A nanobody against a cyclophilin TM1367-like domain

The surface this nanobody covers belongs to a cyclophilin TM1367-like domain-containing protein. It is made of strands bearing tryptophan and tyrosine rings and small polar side chains, together with loops and helical segments that supply prolines, alanines and several lysines. All structures and binding effects described here come from computation rather than measurement.

Target sequence: MRIKLIFDEKEEVLAELFDTGCAKAIYDILPIEANLNTWGDEFYFSIPLEYPLDETATLKVKAGDIGYWPPGKAMAIFFGPTPASVDENPVPASEVNIIGRLLEDPAKLKKFKKFKKIKIVSL

Starting nanobody sequence: QVQLQESGGGLVQPGGSLRLSCAASGFTFSDYPLYWVRQAPEKGLEWVSTIFQSGNFKYYKDSVKGRFTVSRDNAKNTLYLQMNSLKPEDAAQYYCARDYENPDESYYRGQGTQVTVSS

Computed backbone of the complex, before any changes:
Amino acid sequence: MRIKLIFDEKEEVLAELFDTGCAKAIYDILPIEANLNTWGDEFYFSIPLEYPLDETATLKVKAGDIGYWPPGKAMAIFFGPTPASVDENPVPASEVNIIGRLLEDPAKLKKFKKFKKIKIVSL
Amino acid sequence: QVQLQESGGGLVQPGGSLRLSCAASGFTFSDYPLYWVRQAPEKGLEWVSTIFQSGNFKYYKDSVKGRFTVSRDNAKNTLYLQMNSLKPEDAAQYYCARDYENPDESYYRGQGTQVTVSS
Repeated sequence: MRIKLIFDEKEEVLAELFDTGCAKAIYDILPIEANLNTWGDEFYFSIPLEYPLDETATLKVKAGDIGYWPPGKAMAIFFGPTPASVDENPVPASEVNIIGRLLEDPAKLKKFKKFKKIKIVSL
Repeated sequence: QVQLQESGGGLVQPGGSLRLSCAASGFTFSDYPLYWVRQAPEKGLEWVSTIFQSGNFKYYKDSVKGRFTVSRDNAKNTLYLQMNSLKPEDAAQYYCARDYENPDESYYRGQGTQVTVSS
């Protein structure tokens, strides 16, 4: 399921949601507008969805992954190391459902840490 | 301007306790996750703990889990680290930190506070 991430109404990034129950539930509530938070090279933001960890739940993520983090009711976008990382790979604070991926170079998002808002729309 | 000031370090015996504090100003404290990081001599910065905005979600490096407790008081713009059962390996300069928006820099942090564990 193709989506577009729009940062501060200025920068757009293409992404894809997978065909999982959690990813479909997120797709069904688009468009989403939220205030961005950062945690190292991770964006996260609360969304109007409560969803449990599912069969995709993992601590093993890579740059470009999009997750759902139940403690914060949040989508998470990984684009580099987090504070918990020991190398260049992201490490989440706790397990996330893997719900999608960026379709563009994750390193691009490092320049977007100054942005305060995100909008997510279906394509 | 973001300012962070650590305090509460000192000399303690192995097995002892210390409580670190970090006074914050120049930003909306409750809007940000906050970290404790540390640096021992001839080593890089090492992540110790993160506490998220509400104070309800706390995460620790495995080697300090069960011994250290992070907390925050959003009304007083203050971050804390309670350190129990201190070991010689915990000796370091401790910093509180917040993410920096500029991709070329790592963190906002203070001057740090020294924790020394005597043998």

Residues are numbered sequentially along each chain, without an antibody numbering scheme. The binder's three variable loops, CDR1, CDR2 and CDR3, extend from a supporting framework. Each round mutates the working design, meaning the best variant so far, and is compared with it. Mutations are carried forward only when the variant ranks better.

Round 1 makes F52L in CDR2, and the variant ranks worse. The phenylalanine lies against target W39, Y44, W69 and A93, whereas the leucine variant cannot be placed reliably on the target. Leucine is smaller and lacks a flat ring, so it probably fits this aromatic patch less well.

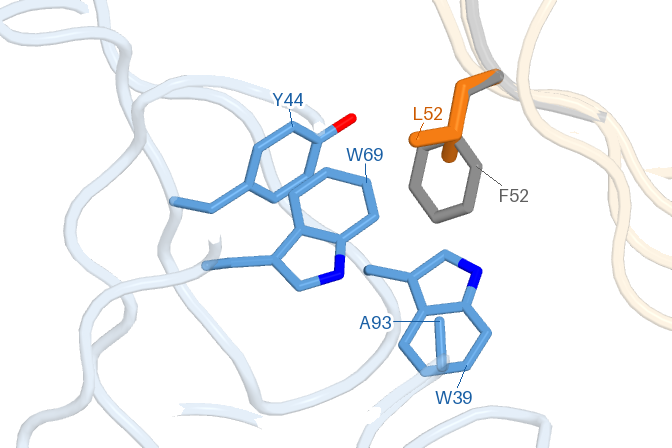
F52L overlaid on the earlier design's pose, with the old side chain gray, the new one orange, and target W39, Y44, W69 and A93 blue. The close-ups each come from a single predicted structure, whose polar contacts are dashed; the description keeps to bonds found in a majority of the models.

In round 2, Y107D in CDR3 also ranks worse. The tyrosine only grazes target P83, and no dependable complex emerges with aspartate. So light a contact does not explain the loss, although the ring may help support the binder's own loop.

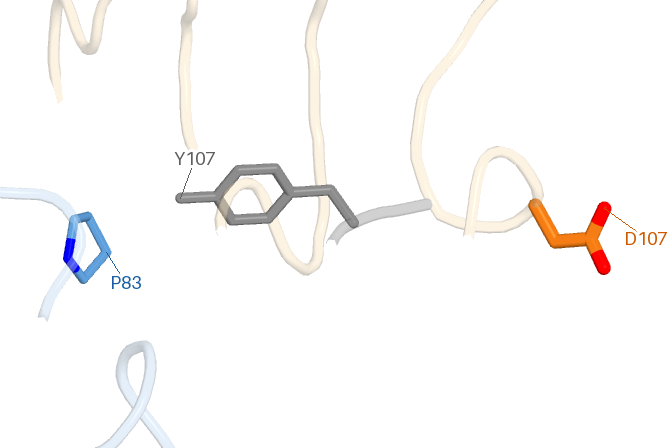
Y107D overlaid on the earlier pose, beside target P83.

Round 3 tries D31T in CDR1, which ranks about the same. Aspartate and threonine both just brush target N37, suggesting that the charge here matters little. The working design keeps D31.

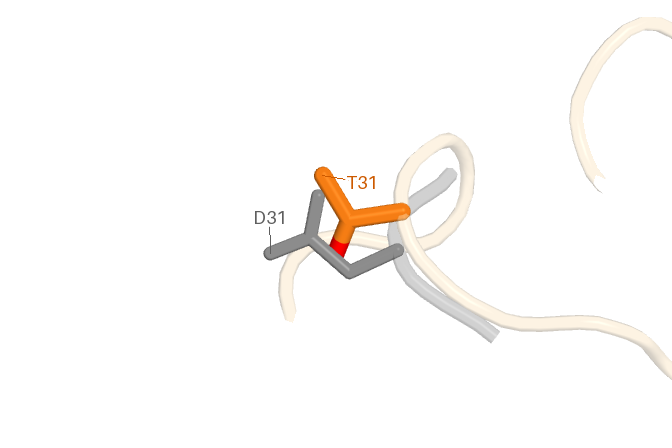
D31T, with no target residue near enough to be drawn.

P33L, the CDR1 mutation of round 4, ranks worse. Proline rests against target W39, while the leucine variant's placement is uncertain. Proline is compact and restricts the backbone, so leucine may loosen the loop or crowd the target.

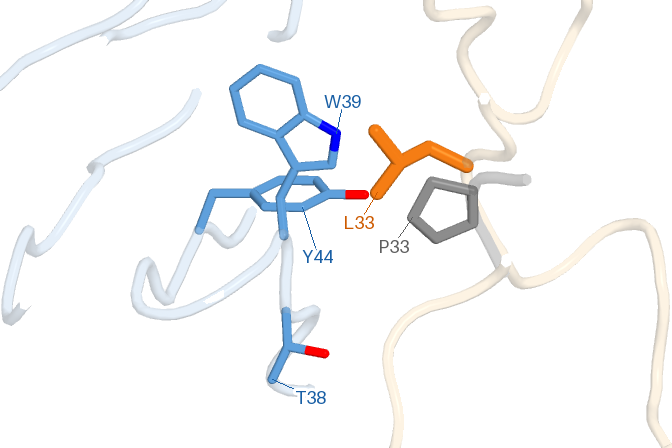
P33L with target T38, W39 and Y44.

Round 5 returns to CDR2 with F52Y, and the result ranks worse. Tyrosine retains the ring that meets target W39, Y44, W69 and A93, yet gives no trustworthy arrangement. Its added hydroxyl may lack room or a hydrogen-bond partner. Together with round 1, this suggests a site closely matched to phenylalanine.

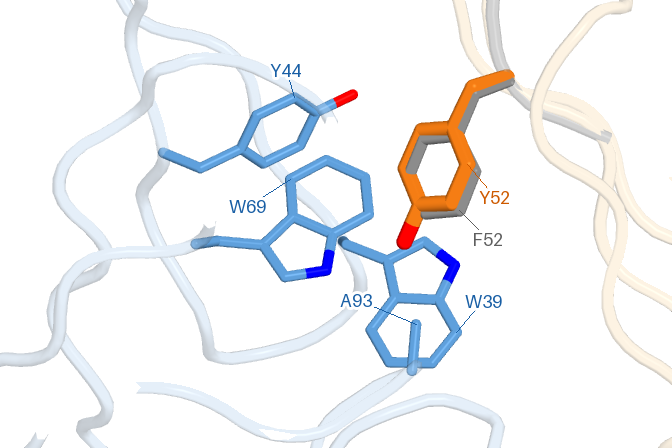
F52Y superimposed on the earlier pose, among target W39, Y44, W69 and A93.

With E101D in CDR3, round 6 ranks worse. The glutamate lies along target K114 and forms a salt bridge, a pairing of opposite charges, with target K116. The aspartate's contacts cannot be assigned with confidence. It has the same charge but is one carbon shorter, so reach may be what is missing.

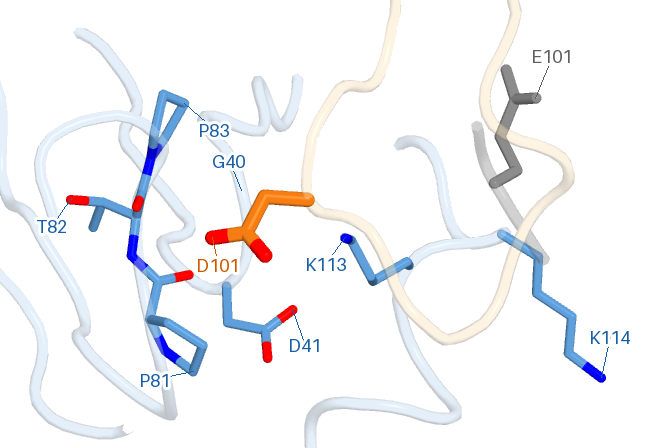
E101D overlaid on the earlier pose, with nearby target residues including D41, P83, K113 and K114.

Round 7 introduces D99H in CDR3 and ranks worse. The aspartate hydrogen-bonds to target T38 and to the backbone of target W39 and G40, while the histidine variant has no well-defined position. A small carboxylate can accept several hydrogen bonds at once, an arrangement that a bulkier ring probably cannot reproduce.

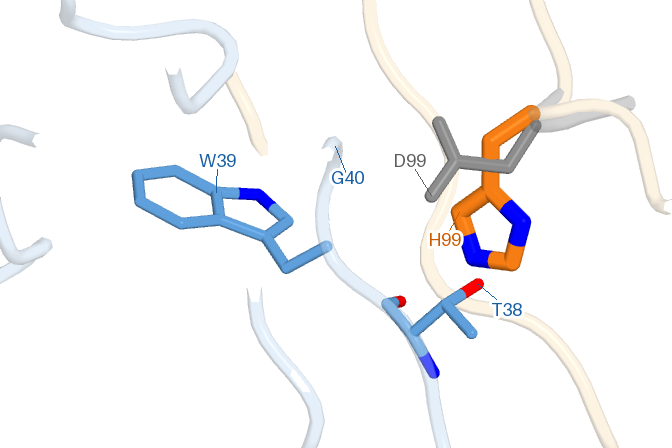
D99H set on the earlier pose, beside target T38, W39 and G40.

In round 8, the neighboring CDR3 mutation Y100S ranks better. Both tyrosine and serine make only glancing contact with target K113, so the contacts do not explain the gain. A smaller residue perhaps lets the loop settle more comfortably. S100 enters the working design.

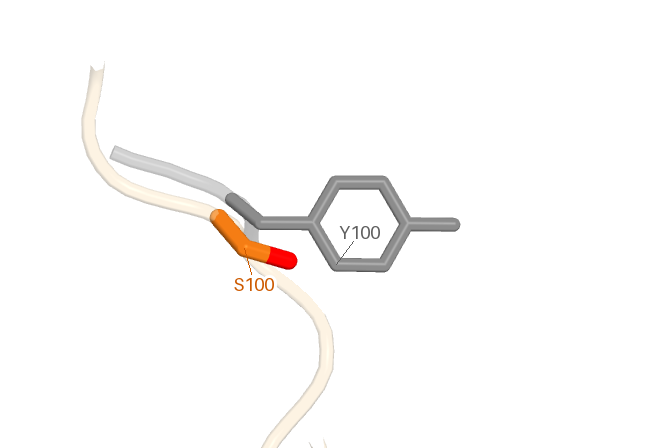
Y100S, with no target residue close enough to show.

Round 9 tests D31L in CDR1, and the ranking is essentially unchanged. Leucine, like aspartate, scarcely reaches target N37. Charged, polar and hydrophobic side chains have now fared alike here, as might be expected at the rim of an interface. D31 stays.

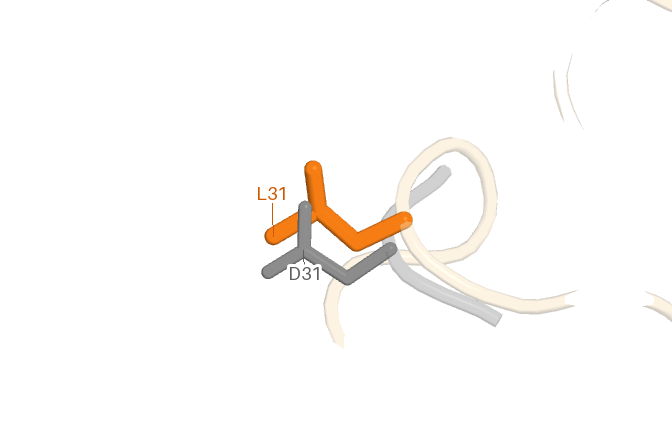
D31L, with no target residue within drawing distance.

Round 10 combines Y35L in CDR1 with F57P in CDR2, and the pair ranks far worse. In the working design, Y35 sits against target P83 and F57 against target P71, but the double mutant cannot be positioned reliably. Two aromatic rings are removed, and proline may also distort CDR2. This round alone cannot divide the blame.

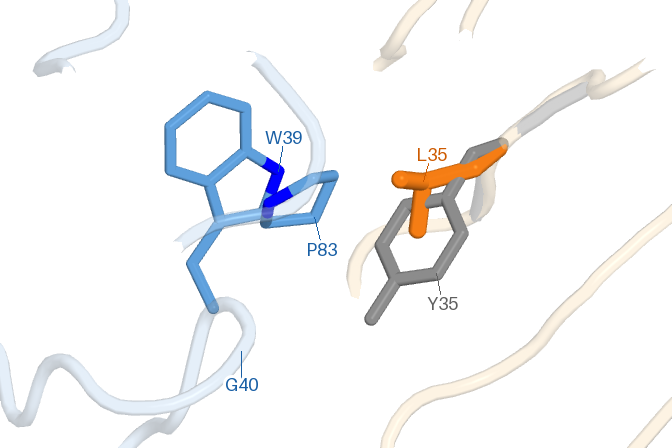
Y35L overlaid on the earlier pose, with target W39, G40 and P83.

D99M in CDR3 ranks far worse in round 11. The aspartate now nestles against target T38 and W39 while keeping its hydrogen bonds to T38 and the W39 and G40 backbone. No credible complex is obtained with methionine. As with histidine, the likely cause is loss of the carboxylate, and a nonpolar replacement could leave the target's polar groups covered but without partners.

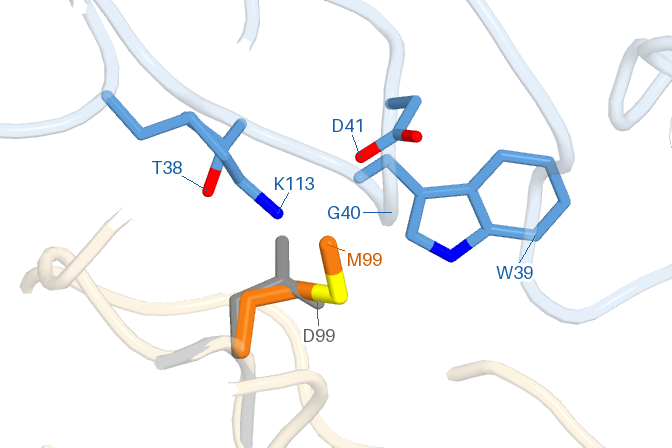
D99M superimposed on the earlier pose, near target T38, W39, G40, D41 and K113.

Round 12 makes two CDR2 mutations, T50R and Q53F, and ranks far worse. T50 both touches and hydrogen-bonds to target W39, and Q53 hydrogen-bonds to target N37 and Y44. How the variant would sit is unclear. Arginine may be too long for the space threonine occupies, and a phenylalanine side chain cannot make glutamine's hydrogen bonds, so either or both could be responsible.

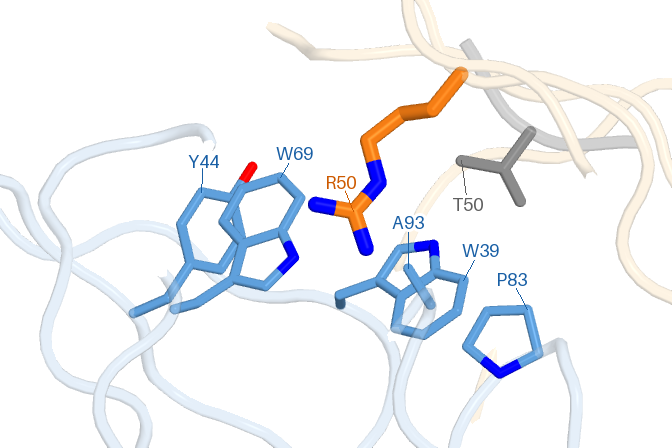
T50R among target W39, Y44, W69, P83 and A93.

In round 13, E101Y in CDR3 ranks worse. At this stage the glutamate only skims target K113, K114 and K116, and the tyrosine variant's contacts are uncertain. Opposite charges attract even without close contact, so removing an acid near these lysines is a plausible cost. With round 6, this suggests that both charge and length count.

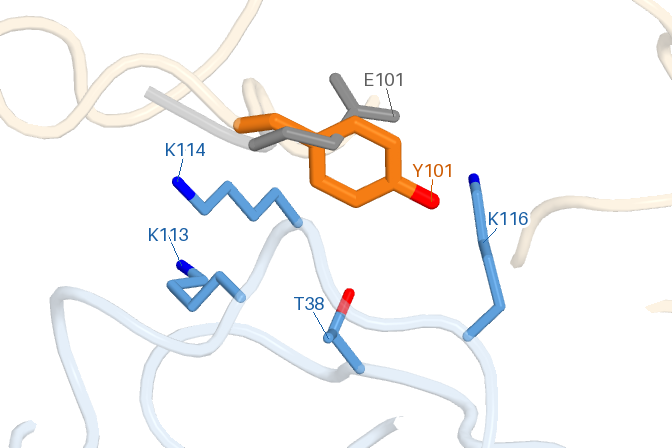
E101Y with target T38, K113, K114 and K116.

Round 14 makes Y35L alone, and the variant ranks better. Leucine preserves the tyrosine's contact with target P83, although nearby in CDR1, binder P33 loses its packing against target W39. The contacts offer no clear reason for the gain, but a smaller hydrophobic side chain may sit more easily beside the target's proline. L35 joins the working design. The loss in round 10 therefore seems to come from F57P, alone or through the combination.

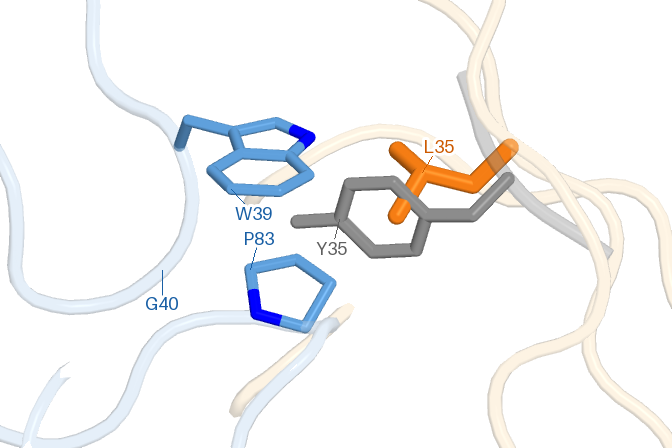
Y35L beside target W39, G40 and P83.

Round 15 repeats P33L on this new background, where it ranks far worse. The proline now makes only faint contact with target T38 and Y44, yet leucine again leaves the complex poorly defined. Proline's value thus probably lies in its compactness or its shaping of CDR1 more than in any one contact.

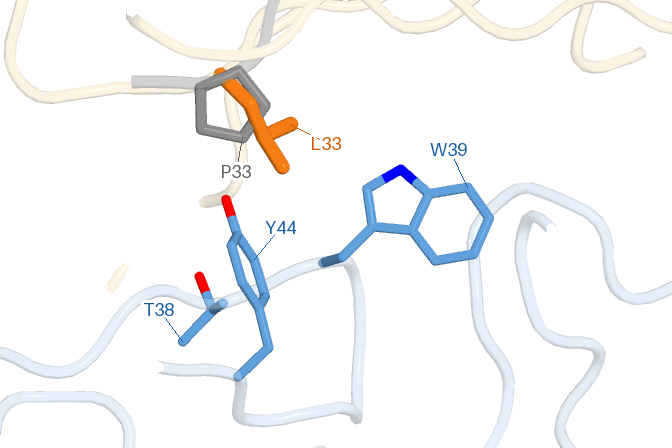
P33L near target T38, W39 and Y44.

With Q53E in CDR2, round 16 ranks better. Glutamate keeps the hydrogen bonds that glutamine makes to target N37 and Y44, and it also presses against Y44. The two side chains have nearly the same shape, but a charged carboxylate may accept those bonds more strongly. E53 is carried forward.

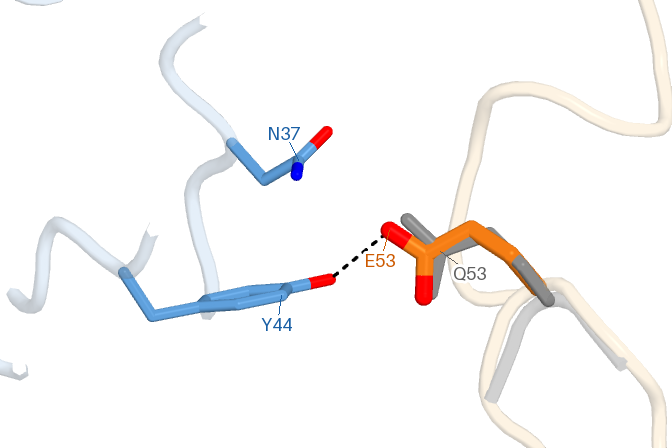
Q53E with target N37 and Y44.

Round 17 pairs D31L in CDR1 with F57L in CDR2, and the combination ranks better. Binder position 31 remains in marginal contact with target N37. At position 57, phenylalanine lies against target P71, whereas leucine meets both P71 and W69, perhaps because its branched shape fits between them. This new contact and the neutral result of round 9 point toward F57L, but it is not tested alone, so the gain belongs to the pair. Both mutations are kept.

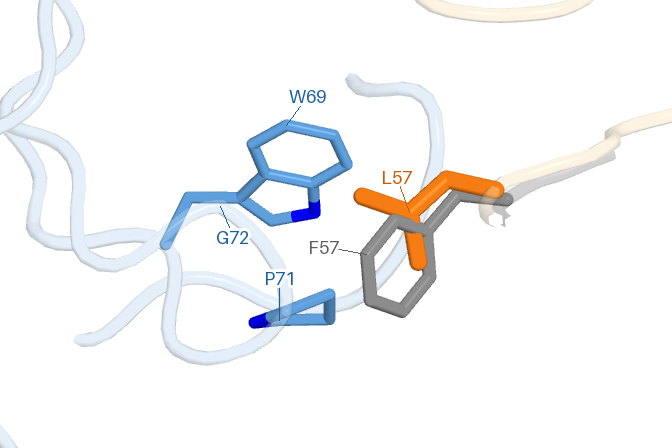
F57L beside target W69, P71 and G72.

The best design overall is that of round 17, which carries D31L, Y35L, Q53E, F57L and Y100S. It ranks far better than the starting nanobody, and its interface is predicted with confidence.

Final nanobody sequence: QVQLQESGGGLVQPGGSLRLSCAASGFTFSLYPLLWVRQAPEKGLEWVSTIFESGNLKYYKDSVKGRFTVSRDNAKNTLYLQMNSLKPEDAAQYYCARDSENPDESYYRGQGTQVTVSS

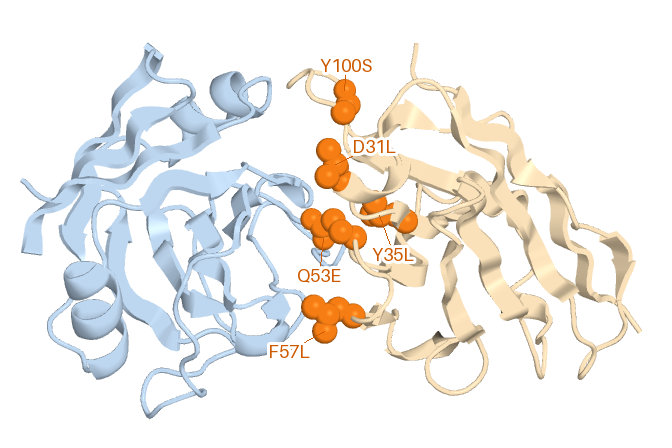
The whole final complex, with the target pale blue, the binder pale orange, and side chains that differ from the start as orange spheres.

The predictions favor a binder that covers the target's aromatic patch with closely fitted hydrophobic side chains. Binder F52 is central, against target W39, Y44, W69 and A93. Leucine suits binder position 35, beside target P83, and serves at 57, against target W69 and P71. Binder W47 meets target W39, P83 and A84, and binder Y59 meets target W69, A93 and S94, although neither position is varied.

The favored polar contacts come largely from acids: binder D99 for target T38 and the W39 and G40 backbone, binder E53 for target N37 and Y44, and binder E101 for target K113, K114 and K116. Binder T50 and Y32 add hydrogen bonds to target W39 and K116, respectively. Proline at binder position 33, serine at 100 and tyrosine at 107 are preferred over the alternatives tried, while position 31 is tolerant.

For predicted binding, the changes to avoid in the binder are shrinking F52 or giving it a hydroxyl, removing the carboxylate of D99, shortening E101 or making it aromatic, and placing leucine at 33 or aspartate at 107. Proline at 57 and the pairing of arginine at 50 with phenylalanine at 53 are also disfavored, though that evidence comes only from double mutants.